# A Nanobody on a Cystatin-Like Inhibitor: Reading an Interface Mutation by Mutation

## The target and the site

The target was a phytocystatin-like peptidase inhibitor from *Trichomonas vaginalis*, possibly one domain of a longer protein. Cystatins are known as inhibitors of cysteine peptidases. The binder was a nanobody, a single antibody domain that meets its target mainly through three loops, CDR1, CDR2 and CDR3. Both chains are numbered sequentially from their first residue.

Target sequence: MSCCGGRCGCGGVKPANVDDEHVIQAFKDAVALANQKNGTNLEFVELITATQQVVSGFIFEGVVKTNDGDYKAKIWCKPGNTEKELQSFEKY

Starting binder sequence: QVQLVESGGGLVRTGGSLRLSCAASGSIFHSGGLKWYRQAPGLQREWIATIRTRRKNEYASSVEGRFTGSRENEETVYLYLNNLEPEDTAVYYCEVLSSWDLRDYWGQGTQVTVSS

A model of the two together, with the target as the first chain:
């Protein structure tokens, strides 16, 4: 298995800046995608903590506060910030 | 990875004050902050404070106005306990949800005992 997202250099996971607008938007999109997939109506409240990994694009994994509890989400932001793929979303 | 060590606990009379510290290795200020919990004998662990890096601190209603957290630097967080009462007697823990691996790290705890 290649390292996450096809980038070799395992151990390239590092803290993400939870106040960065692009990081925050990734998790807002993760909540929206989870709602679409699961038929839920969660609202993003706050990004609590997150990791980032440089791949082809970025993989973000983090803990997000919603109006109905905290969730751990993993989302791949493809190059050019044009498409995002929710990889996991689970109650924290 | 993150290693946490609490200190500053002790015996104090009702109305007294203590300063607890949590020393963390690593960059705790890259994530959503550091939490303080306490556990009295025979009770469940209780969240009491969240000390943020770039956001407002949060406090449980049971301690709000009496307890104040602050960041000394990138590796040390303080919790100031004022106007202590016997019901504040507990082991106090700090906890970090690491932004390096999204794992919870806990310290060993520091005992606070408030006598009448």
């Amino acid at each position: 298995m290649s390292c996450c997202g096809g980038r070799c250099g395992c151990g390239g996971v590092k803290p993400a800046n939870v106040d960065d607008e692009h990081v925050i938007q990734a998790f807002k999109d993760a909540v929206a995608l989870a709602n679409q997939k699961n038929g839920t109506n969660l609202e993003f409240v706050e990004l609590i903590t997150a990791t980032q990994q440089v791949v082809s694009g970025f993989i973000f994994e983090g803990v997000v506060k919603t109006n109905d509890g905290d969730y751990k989400a993993k989302i791949w932001c493809k190059p050019g910030n044009t498409e995002k793929e929710l990889q996991s979303f689970e109650k924290y | 990875q993150v290693q946490l060590v609490e200190s500053g606990g002790g015996l104090v009379r009702t109305g007294g004050s203590l300063r607890l510290s949590c020393a963390a290795s690593g960059s705790i200020f890259h994530s959503g902050g550091l939490k303080w919990y306490r556990q009295a004998p025979g009770l469940q662990r209780e969240w009491i404070a969240t000390i943020r890096t770039r956001r407002k601190n949060e406090y449980a209603s049971s301690v709000e106005g009496r307890f104040t957290g602050s960041r000394e630097n990138e590796e040390t967080v303080y919790l100031y306990l004022n106007n202590l009462e016997p019901e504040d007697t507990a082991v106090y823990y700090c906890e970090v949800l690491s932004s390096w691996d999204l794992r919870d790290y806990w310290g060993q705890g520091t005992q606070v005992t408030v006598s009448s």

The structures and the effects on binding were all computed, read from how a structure prediction model scored each interface; none was measured.

The site on the target combined a loop, Val13 to Asp19, with neighboring strands that included Glu46 to Thr51 and Glu61 to Val63. Lys72 and Tyr92 lay at its edge. In the starting model, binder residues Arg52, Arg54 and Arg55 in CDR2 formed salt bridges with the target's acidic Asp19 and Glu46. In CDR3, the binder's Leu97 packed against target Thr49, Val63 and Tyr92, Trp100 against Lys14 and Pro15, and Leu102 against the strands. The binder's Asp104 hydrogen-bonded to Tyr92, and in CDR1 the backbone of Gly32 paired with that of target Ile48. This design was the first baseline.

## CDR3 on the strands and at Tyr92

The first mutant carried S98G, in CDR3. Should the binder carry S98G, its affinity for the target was predicted to fall, so the baseline stayed as it was. Ser98 had made only slight contact with target Thr49, and the mutant's placement was too uncertain to compare. Glycine is more flexible than serine, which may have left the loop less well ordered.

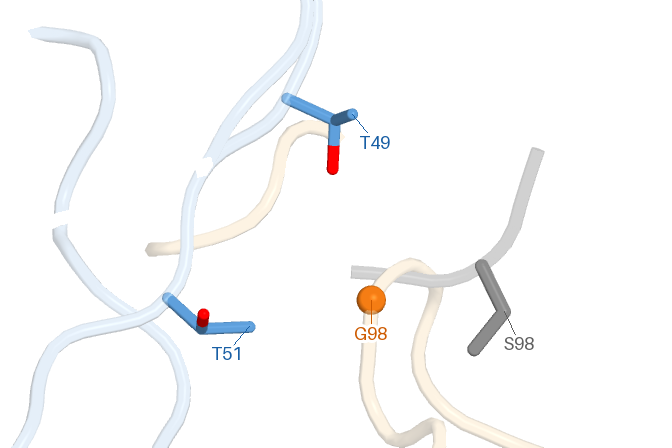
S98G in the binder, with the old side chain in gray, the new one in orange and target residues Thr49 and Thr51 in blue. Here and below, any dashes link polar atoms that lie close in one sampled model; the text goes by what most predictions agree on, which may be fewer bonds.

The next mutant carried D104L, at the end of CDR3. In this binder, D104L was predicted not to alter binding, and the baseline was kept. Asp104 had hydrogen-bonded to the target's Tyr92, whereas Leu104 only grazed that ring. The lost hydrogen bond had probably contributed little.

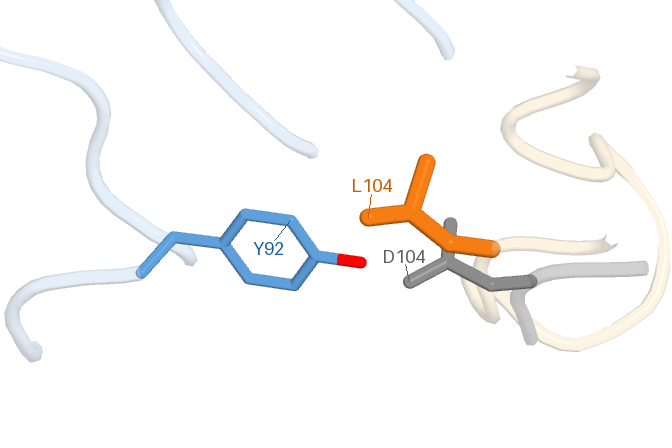
D104L in the binder, beside target residue Tyr92.

A triple mutant joined G32A in CDR1 to S99R and W100V in CDR3. With G32A/S99R/W100V, the binder likely ranked below the baseline, which remained in place. Before the change, Gly32 had paired with the backbone of target Ile48, Ser99 had lightly touched Pro15 and the strand from Thr49 to Thr51, and Trp100 had packed on Lys14 and Pro15. No trustworthy placement replaced these contacts. Valine offers less surface than tryptophan, a possible factor, but the three mutations could not be separated.

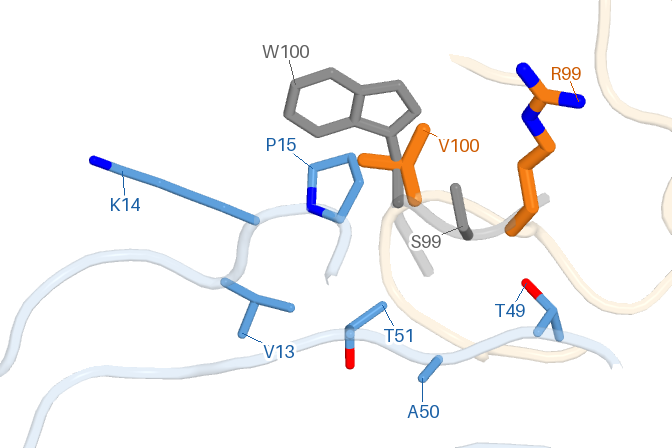
W100V and S99R in the binder, near target residues Val13, Lys14, Pro15, Thr49, Ala50 and Thr51.

Another triple mutant combined R54K in CDR2 with L97I and S99Q in CDR3. The binder was altered by R54K/L97I/S99Q, and its grip on the target was thereby tightened, according to the prediction. It became the new baseline. Lys54 only brushed target Asp19, where Arg54 had formed a salt bridge. Ile97 kept the contacts of Leu97 with Thr49, Val63 and Tyr92, while Gln99 now packed on Pro15. Elsewhere, the binder's Ser31 gained a hydrogen bond to Asp19 and the backbone of Leu102 gained one to Tyr92, but Trp100 no longer packed on Lys14. The longer glutamine may have helped by reaching Pro15, though no single mutation could be credited.

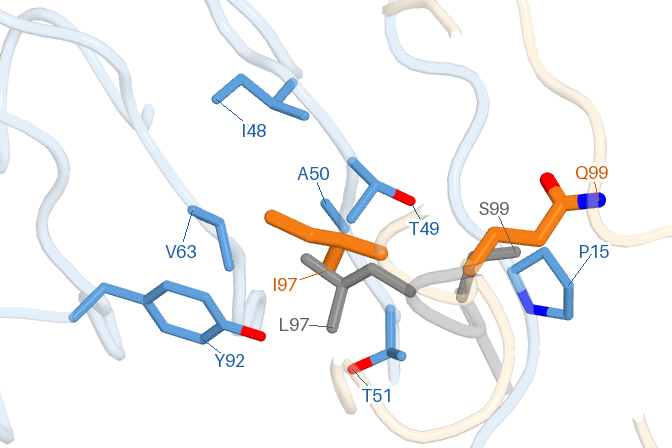
L97I and S99Q in the binder, near target residues Pro15, Ile48, Thr49, Ala50, Thr51, Val63 and Tyr92.

## CDR1 beside Leu47 and Ile48, with the flanking loops

The next mutant carried G32N alone, in CDR1. G32N against the target: favorable, by prediction, and the mutant became the baseline. Gly32 had touched Val18, Glu46 and Ile48 only lightly. The side chain of Asn32 hydrogen-bonded to the backbone of target Leu47 and packed on Ile48, while the binder's own backbone paired with that of Ile48. Thr53 also gained a hydrogen bond to Asp19, although His30 lost its contacts with Ile48 and Thr49, and Ser31 its hydrogen bond to Asp19. The likely benefit was a polar side chain where glycine had none.

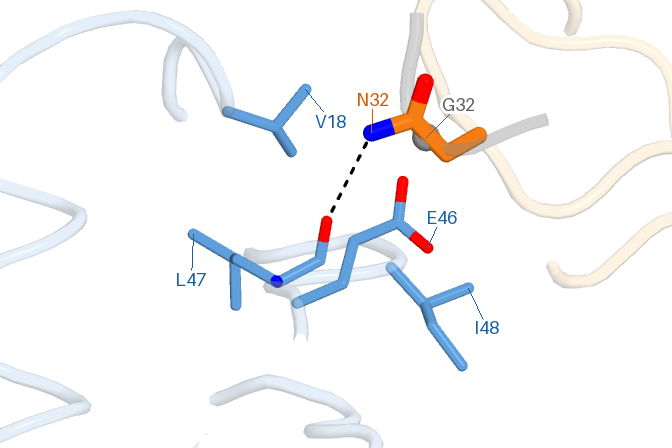
G32N in the binder, near target residues Val18, Glu46, Leu47 and Ile48.

Three mutations came together next: K54R in CDR2, with W100F and R103T in CDR3. Once K54R/W100F/R103T was introduced, the binder became, by prediction, a much weaker one. The baseline did not change. In it, Lys54 packed on target Asp19, Trp100 on Gly6, Arg7, Cys8 and Pro15, and Arg103 lightly touched Tyr92. The mutant could not be placed reliably. Phenylalanine is aromatic but smaller than tryptophan, so lost contact area may have mattered, with the other two changes left unresolved.

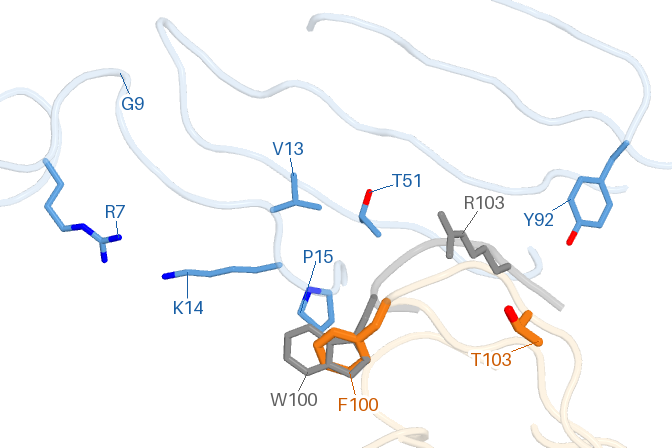
W100F and R103T in the binder, near target residues Arg7, Gly9, Val13, Lys14, Pro15, Thr51 and Tyr92.

The following mutant paired two CDR2 changes, R52N and E58K, with I97V in CDR3. Should the binder carry R52N/E58K/I97V, its affinity was predicted to fall sharply, and the baseline was retained. Arg52 had packed on target Glu46 and formed a salt bridge with it, Glu58 had lain near Lys65, and Ile97 had packed on Thr49, Val63 and Tyr92. The model gave no dependable new arrangement. Asparagine cannot supply arginine's positive charge, a plausible part of the loss, but the mutations were not isolated.

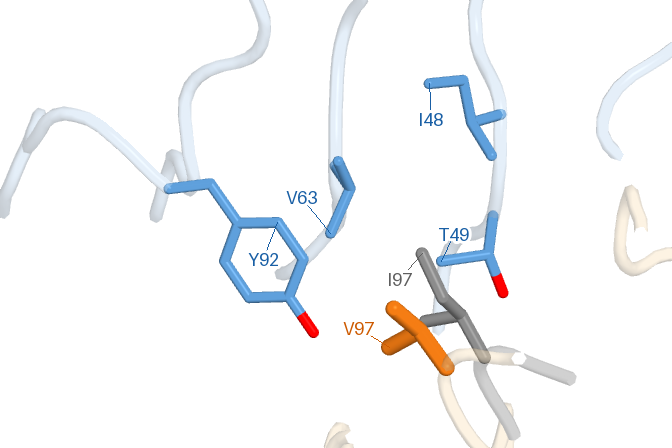
I97V in the binder, near target residues Ile48, Thr49, Val63 and Tyr92.

A single mutant then carried G33L, in CDR1. In this binder, G33L was predicted to reduce binding greatly, so the baseline stood. Gly33 had made only faint contact with target Ile48, and the mutant had no reliable pose. Leucine is much larger than glycine and may not have been accommodated by the loops as they then stood.

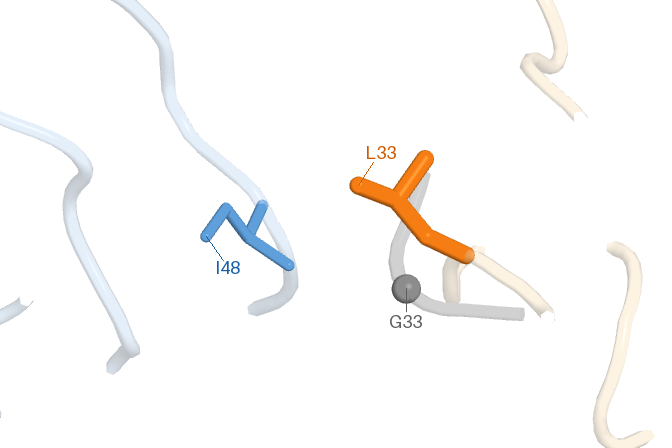
G33L in the binder, laid onto the earlier design's pose, near target residue Ile48.

Another single mutant carried S98L, in CDR3. With S98L, the binder likely ranked far below the baseline, which was kept. Ser98 had lightly touched Gly6 and Thr49 of the target, too little to explain so large a drop. Leucine's greater size and lack of polarity may have disturbed the loop, but no dependable pose showed how.

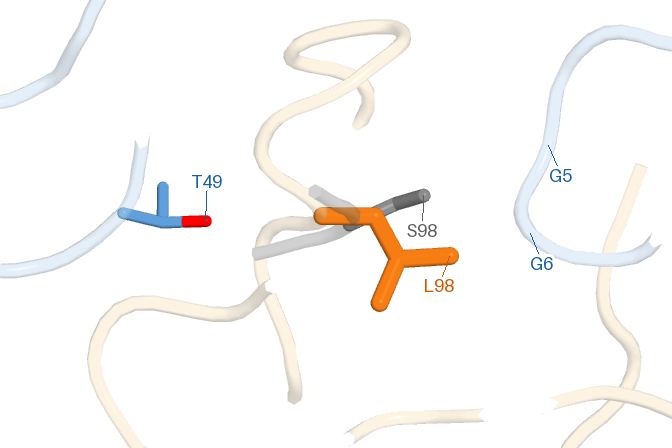
S98L in the binder, laid onto the earlier design's pose, near target residues Gly5, Gly6 and Thr49.

## CDR1 and CDR2 around Asp19 and Glu46

A double mutant combined S31N in CDR1 with E58D in CDR2. The binder was altered by S31N/E58D, and its grip on the target was thereby tightened, the model predicted. This mutant became the baseline. Asn31 made light contact with target Val18, Ile48 and Thr49, while Asp58 lost the faint contact Glu58 had made with Lys65. The backbone of His30 gained a hydrogen bond to Thr49. These small changes did not clearly account for the gain, nor did they show which mutation produced it.

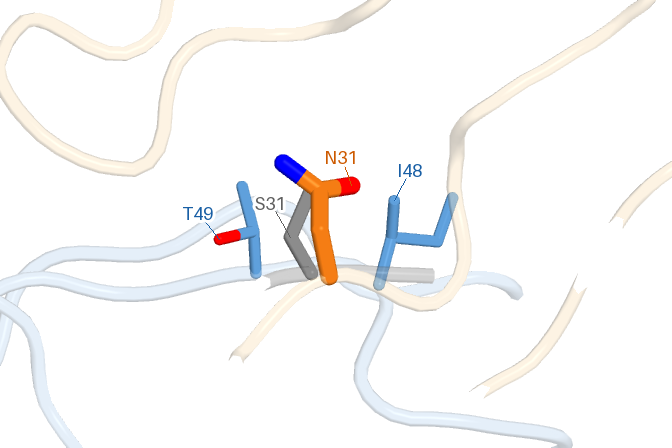
S31N in the binder, near target residues Ile48 and Thr49.

The next pair was H30I in CDR1 and R52K in CDR2. H30I/R52K against the target: strongly unfavorable, by prediction, and the baseline was unchanged. His30 had packed on target Asn17 and Val18, with its backbone hydrogen-bonded to Thr49, and Arg52 had packed on and salt-bridged Glu46. No secure placement was obtained for the mutant. Lysine keeps the positive charge, so charge alone may not have sufficed at position 52, unless H30I caused the loss.

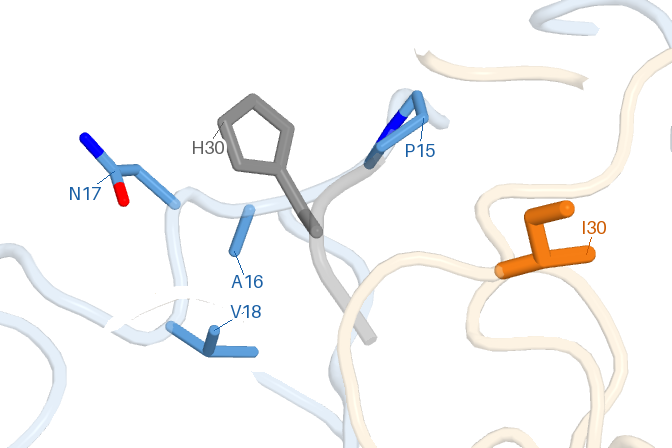
H30I in the binder, laid onto the earlier design's pose, near target residues Pro15, Ala16, Asn17 and Val18.

Another double mutant carried T53Y in CDR2 and I97H in CDR3. Once T53Y/I97H was introduced, the binder became, by prediction, far weaker, and the baseline was retained. Thr53 had hydrogen-bonded to target Asp19, while Ile97 had packed on Thr49, Val63 and Tyr92. The new pose was unreliable. Histidine is more polar than isoleucine and may have suited that packing poorly, but T53Y was changed at the same time.

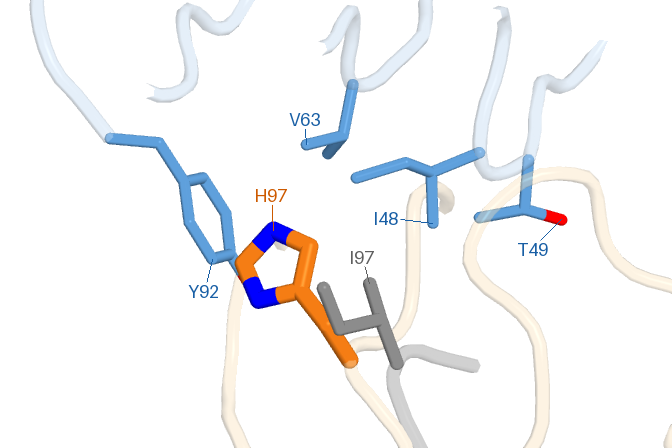
I97H in the binder, laid onto the earlier design's pose, near target residues Ile48, Thr49, Val63 and Tyr92.

Two CDR3 mutations followed together, W100T and L102W. Should the binder carry W100T/L102W, its affinity was predicted to fall steeply; the baseline remained. Trp100 had packed on target Gly6, Arg7, Cys8 and Pro15. Leu102 had packed across Thr49 to Thr51, Glu61, Gly62 and Lys72, with its backbone hydrogen-bonded to Tyr92. The mutant's contacts could not be established. Moving the bulk from position 100 to position 102 may have upset both packing areas.

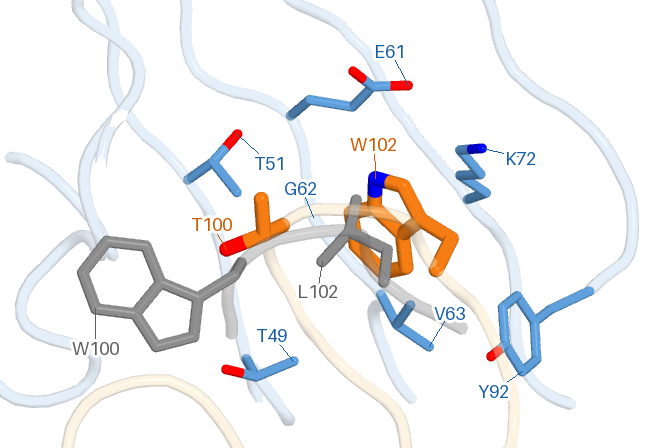
L102W and W100T in the binder, laid onto the earlier design's pose, near target residues Thr49, Thr51, Glu61, Gly62, Val63, Lys72 and Tyr92.

A triple mutant placed R52S and T53R in CDR2 and R103K in CDR3. In this binder, R52S/T53R/R103K was predicted to reduce binding, and the baseline held. Ser52 hydrogen-bonded to target Glu46 in place of Arg52's salt bridge. Arg53 and Lys54 both formed salt bridges with Asp19, Arg55 packed on Glu46, and Lys103 touched Tyr92 as lightly as Arg103 had. The added charge pairs apparently did not compensate for what was lost, perhaps including the positive charge at position 52.

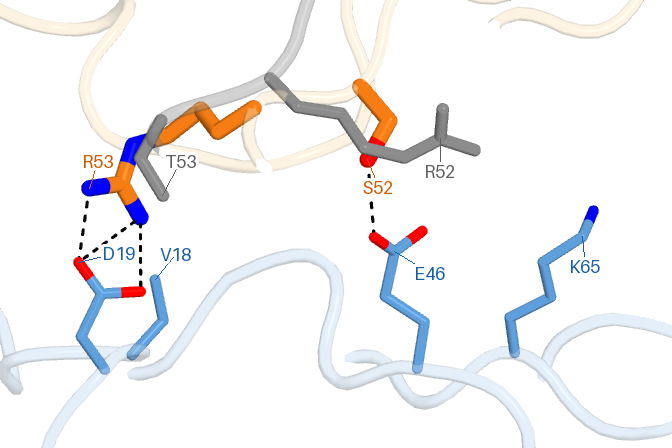
R52S and T53R in the binder, near target residues Val18, Asp19, Glu46 and Lys65.

A quadruple mutant carried F29L, N31Q and G33L in CDR1 and K54T in CDR2. With F29L/N31Q/G33L/K54T, the binder likely ranked above the baseline, and it took the baseline's place. The pose shifted. Gln31 packed on target Pro15 and Asn17 and paired through its backbone with Val18, while Leu33 packed on Val18, Glu46 and Ile48. The backbone of Thr54 hydrogen-bonded to Asp19, where Lys54 had packed. Position 29 had no steady target contact before or after. Elsewhere, Asn32 gained a hydrogen bond to Thr49, Lys35 a salt bridge with Glu46, and Arg52 packing on Asp19. His30 lost its packing on Asn17 and its backbone hydrogen bond to Thr49, and Asn32 its packing on Glu46. Leucine at 33, unfavorable alone in the earlier background, was evidently tolerated in this one, though its separate contribution was unknown.

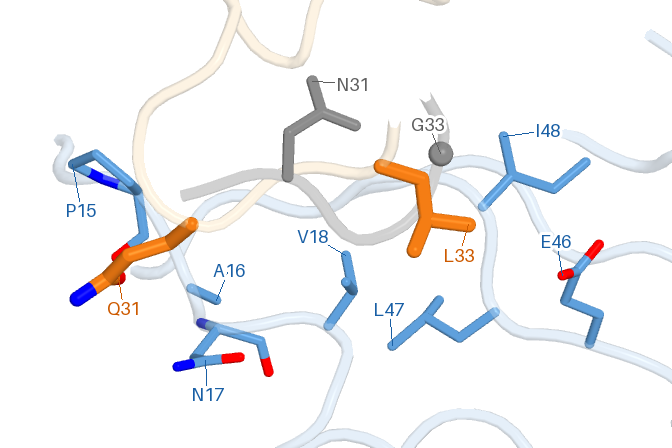
N31Q and G33L in the binder, with the old binder laid onto the new pose, near target residues Pro15, Ala16, Asn17, Val18, Glu46, Leu47 and Ile48.

## The three loops in the shifted pose

The next mutant combined L33F in CDR1, R52S in CDR2 and S98F in CDR3. The binder was altered by L33F/R52S/S98F, and its grip on the target was thereby greatly loosened, by prediction. The baseline was kept. Leu33 had packed on target Val18, Glu46 and Ile48, Arg52 had formed salt bridges with Asp19 and Glu46, and Ser98 had brushed Thr49. No credible pose emerged. Serine's lack of charge may have contributed, but so may the two bulky phenylalanines.

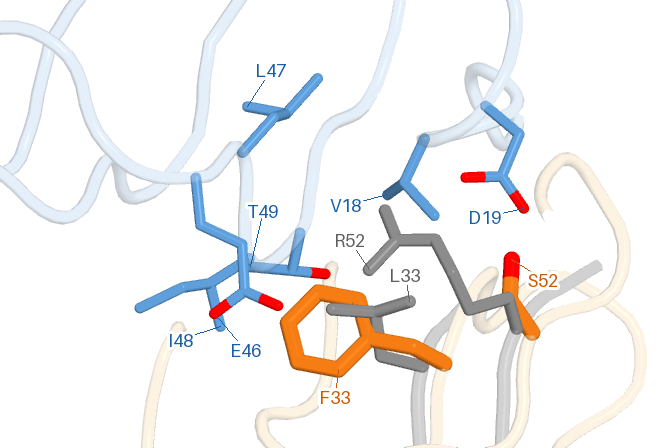
L33F and R52S in the binder, laid onto the earlier design's pose, near target residues Val18, Asp19, Glu46, Leu47, Ile48 and Thr49.

Two neighboring CDR1 mutations came next, Q31S and N32G. Q31S/N32G against the target: strongly unfavorable, by prediction, so the baseline stood. Ser31 still packed on target Pro15 and hydrogen-bonded to the backbone of Ala16, but Gln31's packing on Asn17 and backbone pairing with Val18 were gone. Gly32 lost Asn32's hydrogen bond to Thr49. New contacts, Leu33's backbone pairing with Ile48 and Trp100's packing on Cys8, apparently did not make up the difference. Two smaller side chains probably left less to hold the target.

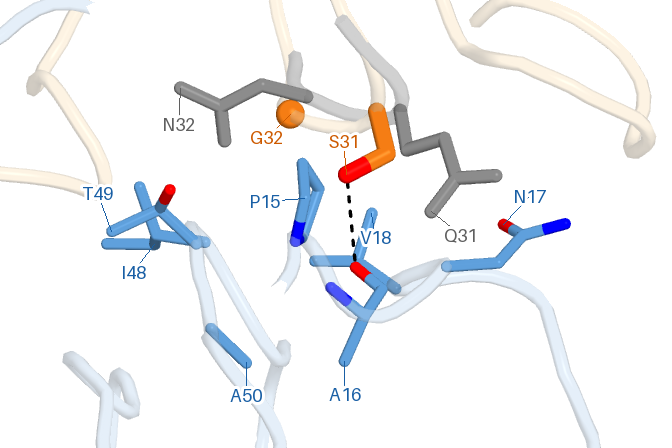
Q31S and N32G in the binder, near target residues Pro15, Ala16, Asn17, Val18, Ile48, Thr49 and Ala50.

Another double mutant carried K35E in CDR1 and T54R in CDR2. Once K35E/T54R was introduced, the binder became, by prediction, a far weaker one, and the baseline remained. Lys35 had formed a salt bridge with target Glu46, and the backbone of Thr54 had hydrogen-bonded to Asp19. The mutant's pose was not dependable. Glutamate would set a negative charge near another, a likely source of repulsion, although T54R was not tested apart.

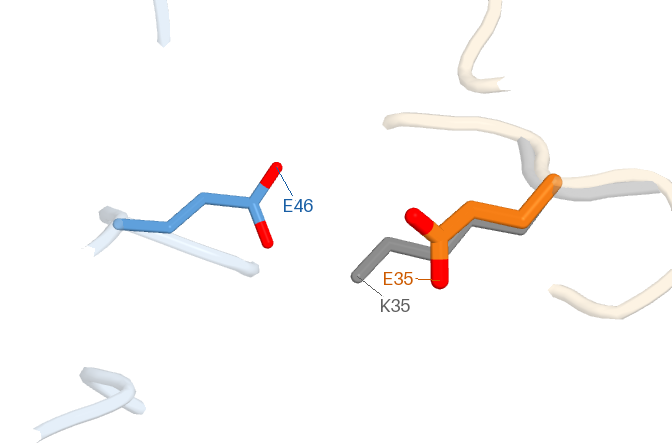
K35E in the binder, laid onto the earlier design's pose, near target residue Glu46.

A single mutant carried Q99L, in CDR3. Should the binder carry Q99L, its affinity was predicted to fall sharply, and the baseline was unchanged. Gln99 had packed on target Thr51, with its backbone hydrogen-bonded to Thr49. The mutant had no reliable placement. Leucine is similar in size to glutamine but nonpolar, so the lost polarity may have mattered.

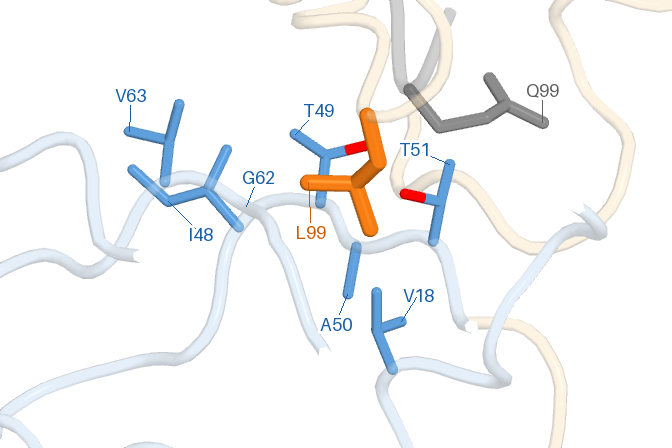
Q99L in the binder, laid onto the earlier design's pose, near target residues Val18, Ile48, Thr49, Ala50, Thr51, Gly62 and Val63.

## The complete interface

The best design overall was the F29L/N31Q/G33L/K54T mutant, with the earlier gains it had inherited. It was predicted to bind far better than the starting design, through a confidently modelled interface.

Final binder sequence: QVQLVESGGGLVRTGGSLRLSCAASGSILHQNLLKWYRQAPGLQREWIATIRTTRKNDYASSVEGRFTGSRENEETVYLYLNNLEPEDTAVYYCEVISQWDLRDYWGQGTQVTVSS

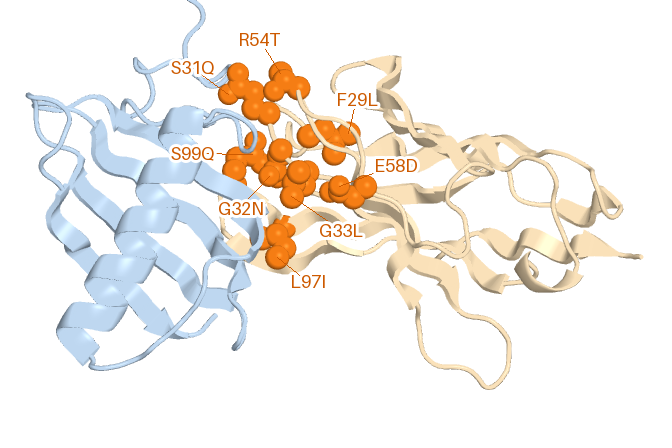
The whole final complex, with the target in pale blue, the binder in pale orange and the side chains that differ from the start as orange spheres.

## What this target wants from a binder

The predictions favor a positive charge facing the target's Asp19 and Glu46. Arg52 is the binder residue to keep: asparagine, lysine and serine there all accompanied predicted losses, though always with other mutations. Lys35 adds a second salt bridge to Glu46, and a negative charge there is best avoided. Position 54 is more permissive, since lysine and then threonine both appeared in improved designs.

In CDR1, the clearest lesson is Asn32, which improved on glycine by itself. Gln31 suits the loop around Pro15 and Asn17 in the final pose. Leu33 suits Val18 and Ile48 there, but it should be introduced only with a compatible background.

In CDR3, the predictions favor a compact nonpolar side chain at 97, with isoleucine the best supported, against Thr49 and Tyr92. They also favor tryptophan at 100 beside Lys14 and Pro15, and leucine at 102 near Val63 and Lys72. The evidence at these three positions comes from combined mutations. Gln99 should stay polar, as its change to leucine alone was costly. Ser98 should stay small but not become glycine, even though its contacts explain little of its importance. Asp104, by contrast, appears replaceable, at least in the starting design.